Q: The target is a DUF4279 domain-containing protein from Acidobacteriota: MSHKYTVEFRIYGKSLDPAAVTADLGLEPCRTVNPGTRRADGRLLEGLWAFDGDPSEAFSGSLEEALRFVLDLLHPLKERILAYRTSAHLVWWCGHFQSSFDGGYTLSAAVLGQLSDFGVEFTVDNYFSESEATAE
The starting binder is a nanobody, numbered sequentially along its chain: QVQLQESGGGLVQPGGSLRLSCAASGSIFSINTMGWYRQAPGKQRELVAAIDSKGKPKYADSVKGRFTISRDNAKNTVYLQMNSLKPEDTAVYYCTADDKGRYAIYWGQGTQVTVSS

A model of the two together, with the target as the first chain:
């Protein structure tokens, strides 16, 4: 059984206009949220623009390959993307969906270098989902 | 992706009690905070109570001491025990849940609570 991985580049902001980000970057987001939605605890949710490049399912088995895919798509726009740091916060948001308690992923020095050059926070959230696991 | 199913609403006399339940189903692995809002006719939707994944509650001032929120993480269910109900508690009560991983807020369809003689 294999683990699954997702990679999203995310831009968050209290005043973010996701449609404006799409128009500026020319990239189709996989998810957007307008700012000001109420959270379950009453606080205001920030706006979100999230991009994964609409990857094929073939990338889901390797965090390395998923990152390379999104990095290649974002590389030509790096300086325009990083300009958002003045008004928003940027993060690589990666999901690790575990089919077992043990296991993990390997990132090459090359991908680590590309992430470092991008200079954006890198987050991996680990999930063991009952809906992804074999039923019992 | 995530469905929230409320139950327990109804008609009750002043001073009475009701217990609301809300079960989350579907892709629920990254749900962390769950809660209740309410909306009376002609008024804005307002927070009633919320509870995080560790069981720490938060209440609106208007319900403190009368309402108790709790959750059963094994069942992905949040409860609202409403005691000493007043006519001003009359509203549609909505369950809500934060999805940390998907960065999404889910809402139930609402359940009517009516406090009347």
């Amino acid at each position: 059984m294999s683990h699954k991985y997702t990679v999203e580049f995310r831009i968050y902001g209290k005043s973010l206009d996701p449609a404006a980000v799409t128009a500026d970057l020319g990239l189709e987001p996989c998810r957007t949220v307008n700012p000001g939605t109420r959270r379950a605890d009453g606080r205001l949710l920030e706006g979100l623009w999230a991009f994964d490049g609409d990857p094929s399912e073939a990338f889901s088995g390797s965090l390395e390959e998923a990152l390379r895919f999104v990095l290649d798509l974002l590389h030509p726009l790096k300086e325009r993307i990083l300009a958002y740091r003045t008004s928003a916060h940027l993060v690589w948001w990666c999901g690790h969906f575990q089919s077992s308690f043990d296991g993990g992923y390997t990132l090459s020095a090359a991908v680590l270098g590309q992430l470092s050059d991008f200079g954006v926070e890198f987050t991996v959230d680990n999930y063991f989902s009952e809906s992804e696991a074999t039923a019992e | 992706q995530v469905q929230l199913q409320e139950s327990g609403g109804g008609l009750v006399q002043p001073g009475g009690s009701l217990r609301l339940s809300c079960a989350a189903s579907g892709s629920i692995f990254s749900i962390n905070t769950m809660g209740w809002y309410r909306q009376a006719p002609g008024k804005q939707r307002e927070l009633v109570a919320a509870i995080d994944s560790k069981g720490k509650p938060k209440y609106a001032d208007s319900v403190k001491g009368r309402f108790t929120i709790s959750r059963d993480n094994a069942k992905n269910t949040v409860y609202l025990q409403m005691n000493s109900l007043k006519p001003e508690d009359t509203a549609v009560y909505y369950c809500t849940a934060d999805d940390k991983g998907r960065y999404a807020i889910y809402w139930g369809q609402g359940t009517q609570v009516t406090v009347s003689s």
Where do they meet?

A: The site spans the target's strands and a protruding stretch, R38 to G42. The binder's framework and CDR loops surround that stretch, while CDR1 also reaches target Y127 and CDR3 reaches target R10, R31 and W93. Every structure and binding effect here is predicted by computation, not measured. Each mutant is compared with the reference, the best design so far.

Q: Does combining T33S, D98Y and Y103P favour binding or disfavour it?

A: It strongly disfavours it in the prediction, which finds no reliable pose. Binder T33 touches target A40, D98 forms a salt bridge with target R39, and Y103 lies against target Y12, L45, E46 and L48. Removing a charge and an aromatic ring together may cost two anchors, though neither can be singled out.

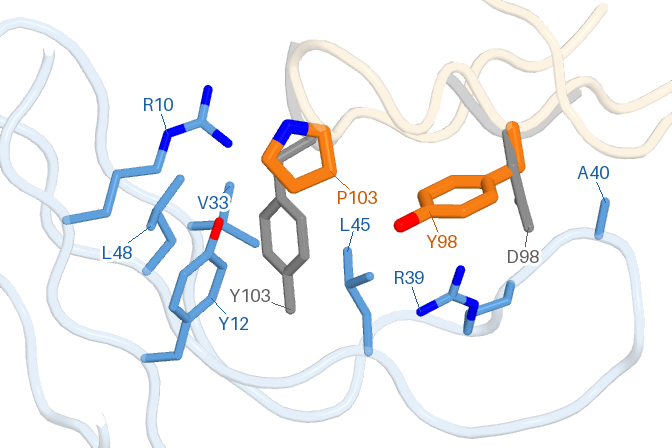
Y103P and D98Y overlaid on the reference pose near target Y12, R39 and L48, with old side chains gray, new ones orange and target residues blue. Each close-up shows one of several predicted models, with close polar atoms joined by dashes; the text follows the consensus of the predictions, so the two can differ.

Q: Identify the impact of K58Y, R102D and I105A on binding strength.

A: Predicted strength falls sharply, and the placement becomes uncertain. In the reference, binder K58 hydrogen-bonds to the backbone of target D41, R102 bonds through its own backbone to target R31, and I105 rests on target R39 and L45. The mutant removes two positive charges and trims a hydrophobic contact, any of which could matter.

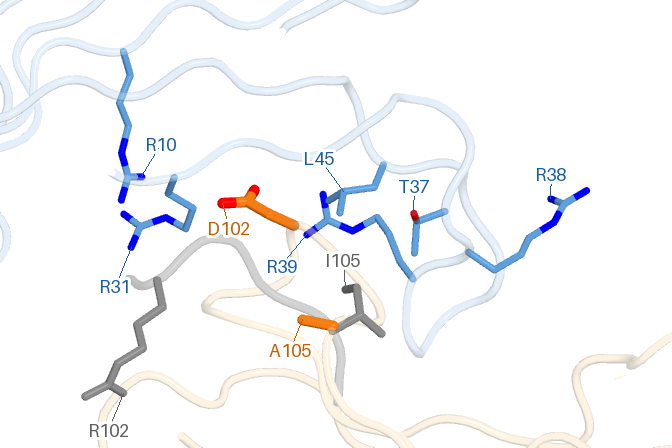
R102D and I105A overlaid on the reference pose near target R31, R39 and L45.

Q: Are A50K, K58R and A97M likely to strengthen binding?

A: No, they probably weaken it greatly; no dependable complex emerges. Binder A50 and K58 both meet target D41, and A97 just grazes target A40. Positive charge near an aspartate looks attractive, but these larger side chains may crowd the protruding loop.

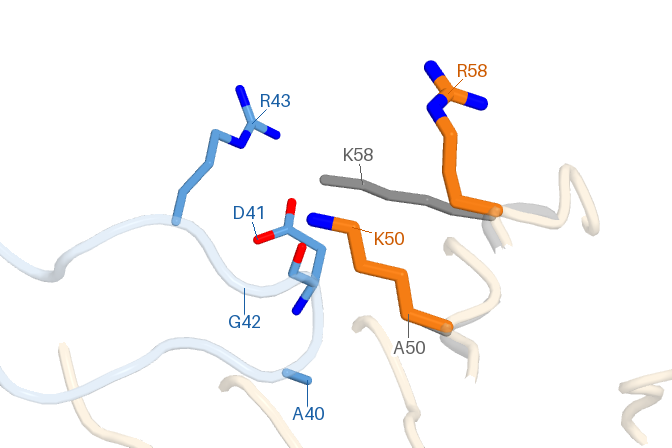
A50K and K58R overlaid on the reference pose around target A40 to R43.

Q: Do N32D, T96K and I105V favour binding or disfavour it?

A: They are predicted to favour it, so this mutant becomes the reference. Binder K96 keeps the threonine's contact with target A40 and reaches further, touching target R39 and hydrogen-bonding to the backbone of R38. V105 meets target T37 instead of R39 and L45, and position 32 has no lasting partner before or after. Binder K100 also gains a salt bridge with target D125. The added polar contacts may help, but the credit is shared.

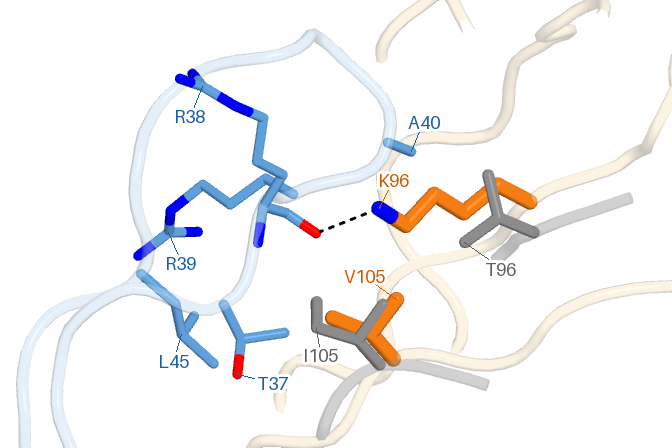
I105V and T96K beside target T37, R38, R39 and A40.

Q: What impact do F29I, G101I and Y103Q have on binding strength?

A: A large predicted decrease, with no trustworthy pose. Binder F29 loses the ring that lies on target F97 and Y127, and Y103 loses the ring that covers target Y12, V33, L45 and L48. Isoleucine may also hinder position 101, where the binder's backbone bonds to target R10.

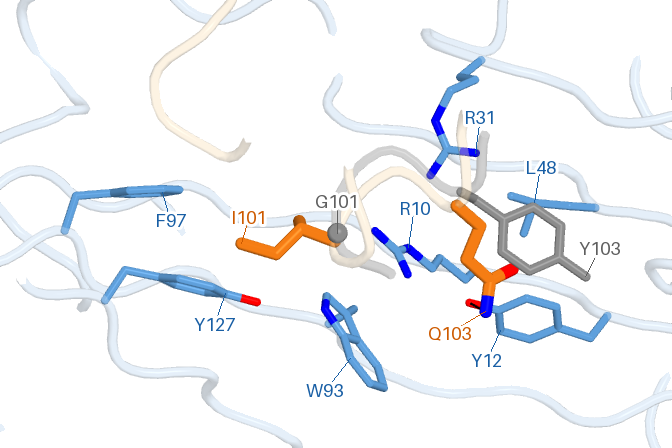
Y103Q and G101I among target R10, Y12, L48 and W93.

Q: Are D98S, G101F and R102H likely to strengthen binding?

A: No, probably the reverse, by a wide margin, and the binder has no settled position. Binder D98 normally bonds to the backbone of target A40, while the backbones of G101 and R102 bond to target R10 and R31. Such bonds need precise geometry, which these replacements may disturb.

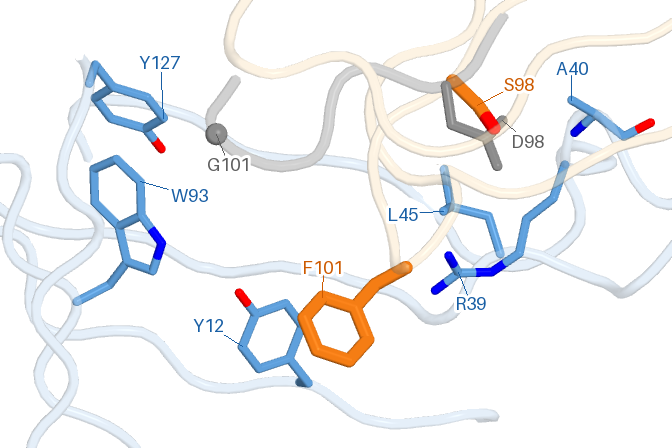
G101F and D98S overlaid on the reference pose near target R39, A40 and W93.

Q: Does D99W alone favour binding or disfavour it?

A: It disfavours it, as modelled. Binder D99 has no regular partner, whereas tryptophan reaches target Y127. Contacts also shift elsewhere: binder D32 gains a salt bridge with target R39, but binder S30, L47 and D98 stop pressing against target Y127, D41 and A40, respectively. In this setting the ring seems to disturb more than it adds.

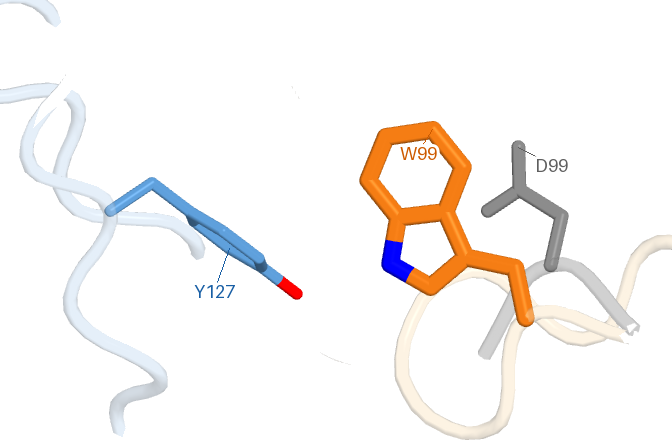
D99W beside target Y127.

Q: Identify the impact of F29W on binding strength.

A: Computed strength increases, and W29 is carried forward. Like phenylalanine, it lies against target F97 and Y127, and its broader ring may cover that aromatic patch better. Elsewhere, binder D32 and T33 gain polar bonds to target R39, while binder K100 loses its bridge to target D125. The benefit could therefore be partly indirect.

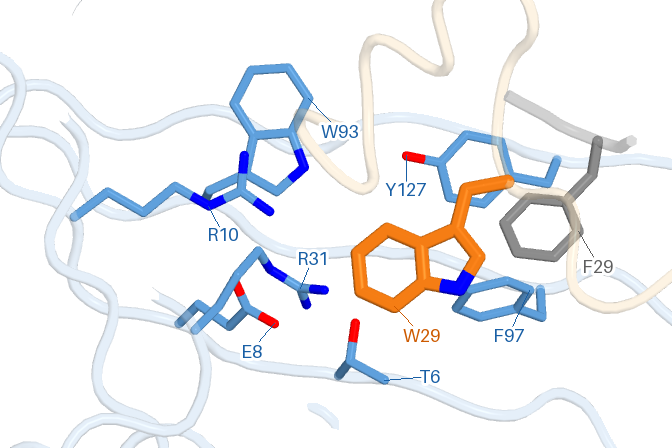
F29W with target W93, F97 and Y127.

Q: Are K96T, D99W and K100I likely to strengthen binding?

A: Yes, likely, and all three enter the reference. Binder position 96 returns to threonine, retaining only its contact with target A40. W99 now rests on target F97 and Y127 and hydrogen-bonds to Y127. I100 lies against target R39, whereas the lysine touched target W93. Binder W29 also extends onto target Q98, F128 and S129. Since D99W alone fared worse earlier, its value seems to depend on W29, the accompanying replacements, or both.

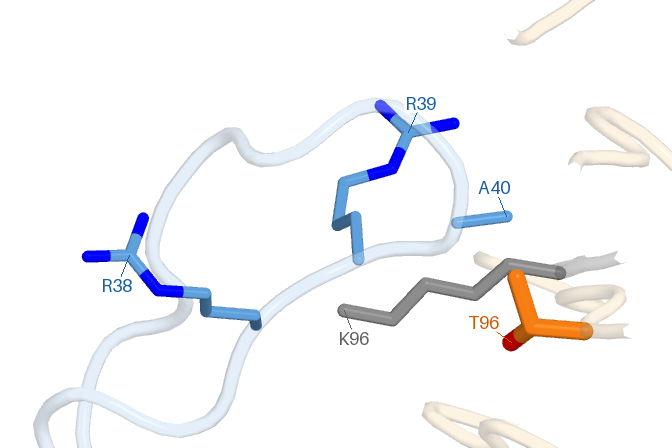
K96T beside target R38, R39 and A40.

Q: Does D98P favour binding or disfavour it?

A: It heavily disfavours predicted binding, leaving no credible pose. Binder D98 pairs with target R39, touches target A40 and hydrogen-bonds to its backbone. Proline has neither a charge nor a backbone NH, and it restricts the loop's shape. This lone replacement shows that the position is sensitive, without separating those causes.

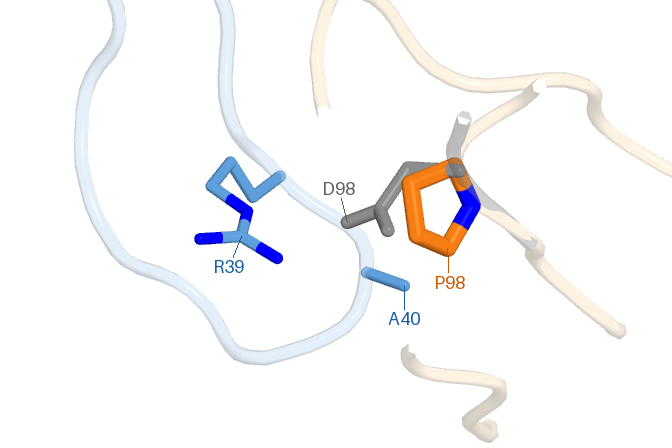
D98P overlaid on the reference pose beside target R39 and A40.

Q: How do S30D, G35Y and I100Y affect binding strength?

A: It is expected to drop steeply, and no clear docking remains. Binder S30 touches target Y127, G35 skims target A40, and I100 leans on target R39. A tyrosine may not fit where glycine sits so near the target loop, but the other replacements could also be responsible.

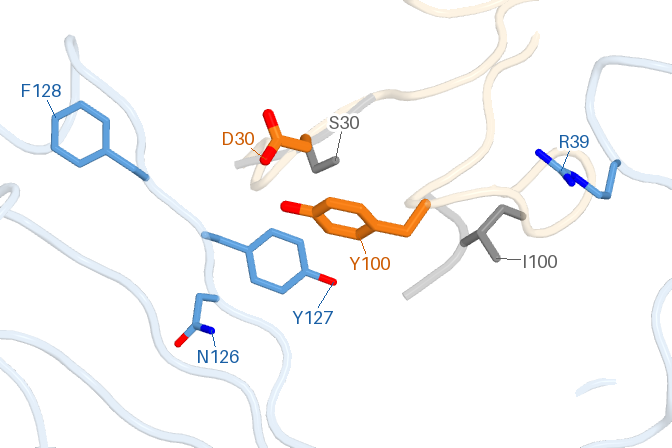
I100Y and S30D overlaid on the reference pose near target R39 and Y127.

Q: Is W99F likely to strengthen binding?

A: No, it probably weakens it. Binder W99 contacts target F97 and Y127, but phenylalanine holds neither steadily, and binder W29 also loses touch with target Q98. The smaller ring has less reach and no NH to donate a hydrogen bond, so aromatic character alone appears insufficient.

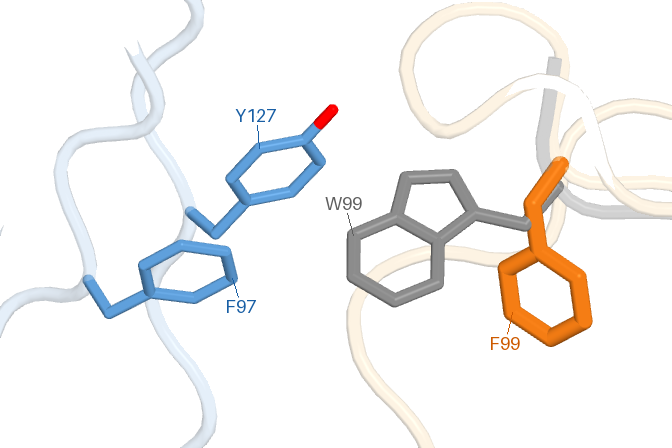
W99F beside target F97 and Y127.

Q: Do G101L, Y103L and V105I favour binding or disfavour it?

A: The prediction strongly disfavours them. Binder L101 keeps the backbone bond to target R10, but touches target W93 instead of bonding to it. L103 retains target V33 and L48 and adds R31, yet loses Y12, L45 and the hydrogen bond to the E46 backbone. Position 105 stays marginal. The added hydrophobic contacts apparently fail to offset the losses.

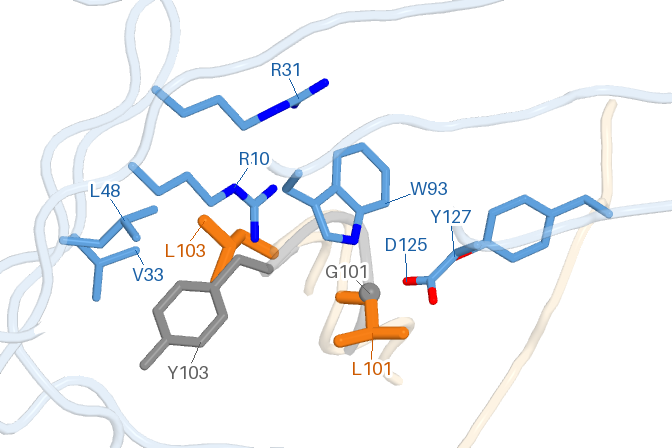
Y103L and G101L among target R10, R31, V33, L48 and W93.

Q: Identify the impact of G101Y on binding strength.

A: Modelled strength decreases greatly. The tyrosine lies against target W93 and D125 and keeps the backbone bond to R10, but glycine's bond to W93 disappears. Neighbouring binder R102 also loses its backbone bond to target R10 and its packing against R31. This suggests that glycine allows a close approach which a large side chain spoils.

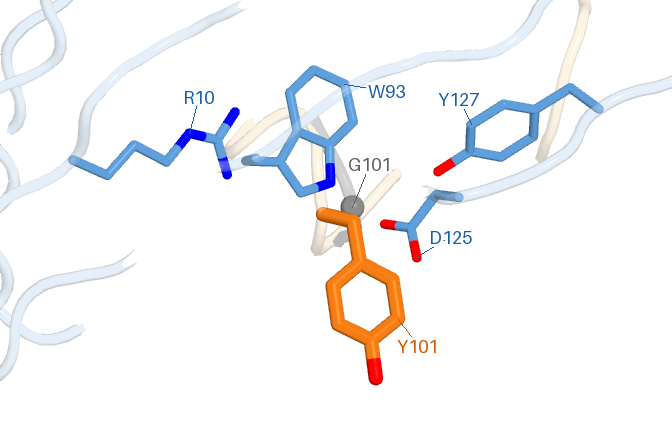
G101Y among target R10, W93, D125 and Y127.

Q: Are I100F, G101S and R102Q likely to strengthen binding?

A: No, they probably weaken it considerably. Binder F100 adds target L45 to its R39 contact, and S101 keeps both backbone bonds while adding a hydrogen bond to target Y127. However, Q102 moves to target W93 and Y127, giving up arginine's salt bridge with target E8 and its backbone bonds to R10 and R31. That loss is a plausible cause, though it is not isolated.

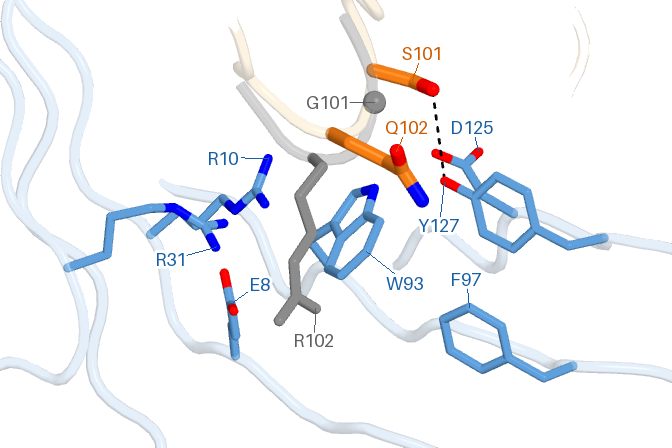
R102Q and G101S among target E8, R10, R31, W93 and Y127.

Q: Do I28V, T96N and D98K favour binding or disfavour it?

A: They markedly disfavour it in the model, which cannot place the binder reliably. Binder I28 only brushes target S129, and T96 touches target A40. D98K puts a positive charge where aspartate pairs with target R39, making repulsion a reasonable suspect.

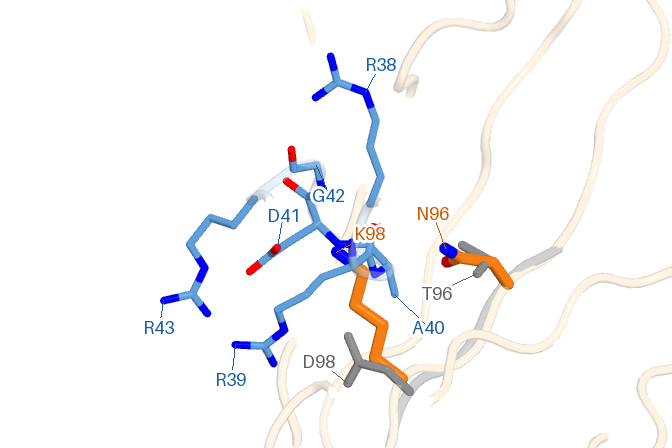
D98K and T96N overlaid on the reference pose around target R38 to R43.

Q: What is the impact of D32S, R102E and V105T on binding strength?

A: Predicted strength falls a long way. Binder T105 gains a hydrogen bond to the backbone of target R38 and contact with R39, while S32 loses a faint contact with R39. E102 keeps only the backbone bond to target R31. Its negative charge cannot pair with target E8, which may outweigh the gain at 105.

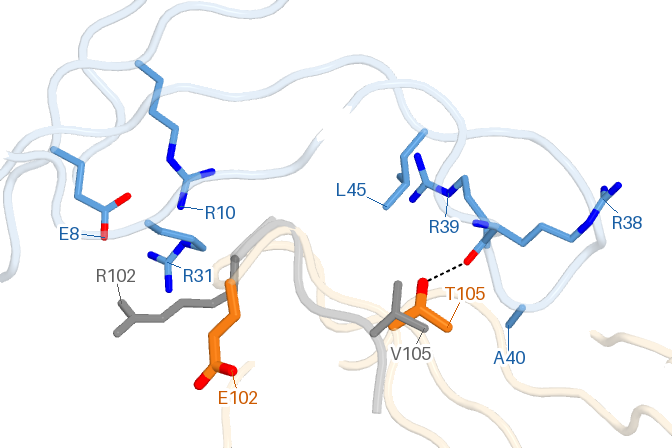
R102E and V105T with target E8, R10, R31, R38 and R39.

Q: Which design is best overall?

A: The one carrying F29W, N32D, D99W, K100I and I105V, with threonine restored at 96. It is predicted to bind far better than the start, with a confidently modelled interface.
Its sequence is: QVQLQESGGGLVQPGGSLRLSCAASGSIWSIDTMGWYRQAPGKQRELVAAIDSKGKPKYADSVKGRFTISRDNAKNTVYLQMNSLKPEDTAVYYCTADWIGRYAVYWGQGTQVTVSS

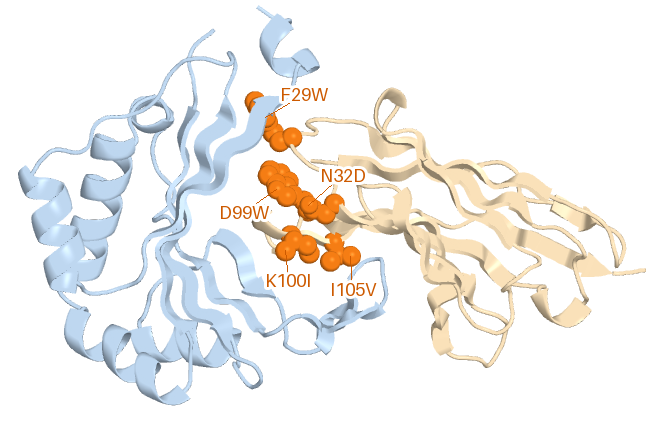
The whole complex, with the target pale blue, the binder pale orange and side chains that differ from the start as orange spheres.

Q: What does this target want from a binder?

A: The predictions favour broad aromatic rings against target F97 and Y127: tryptophan at binder 29 and, in the setting of T96 and I100, at 99. They favour aspartate at binder 98 for target R39 and A40, and glycine at 101 for backbone bonds to target R10 and W93. Arginine at binder 102, pairing with target E8, and tyrosine at 103, covering target Y12, V33, L45 and L48, also look valuable, although neither is replaced alone.

Around target R39 to G42, the favoured design keeps binder T33, Y37, L47, A50, K58 and T96. The predictions argue against proline at 98, bulk at 101 and a smaller ring at 99, and more tentatively against charge reversal at 98 or 102 and crowding the target's loop. New contacts seem worthwhile mainly when these anchors survive.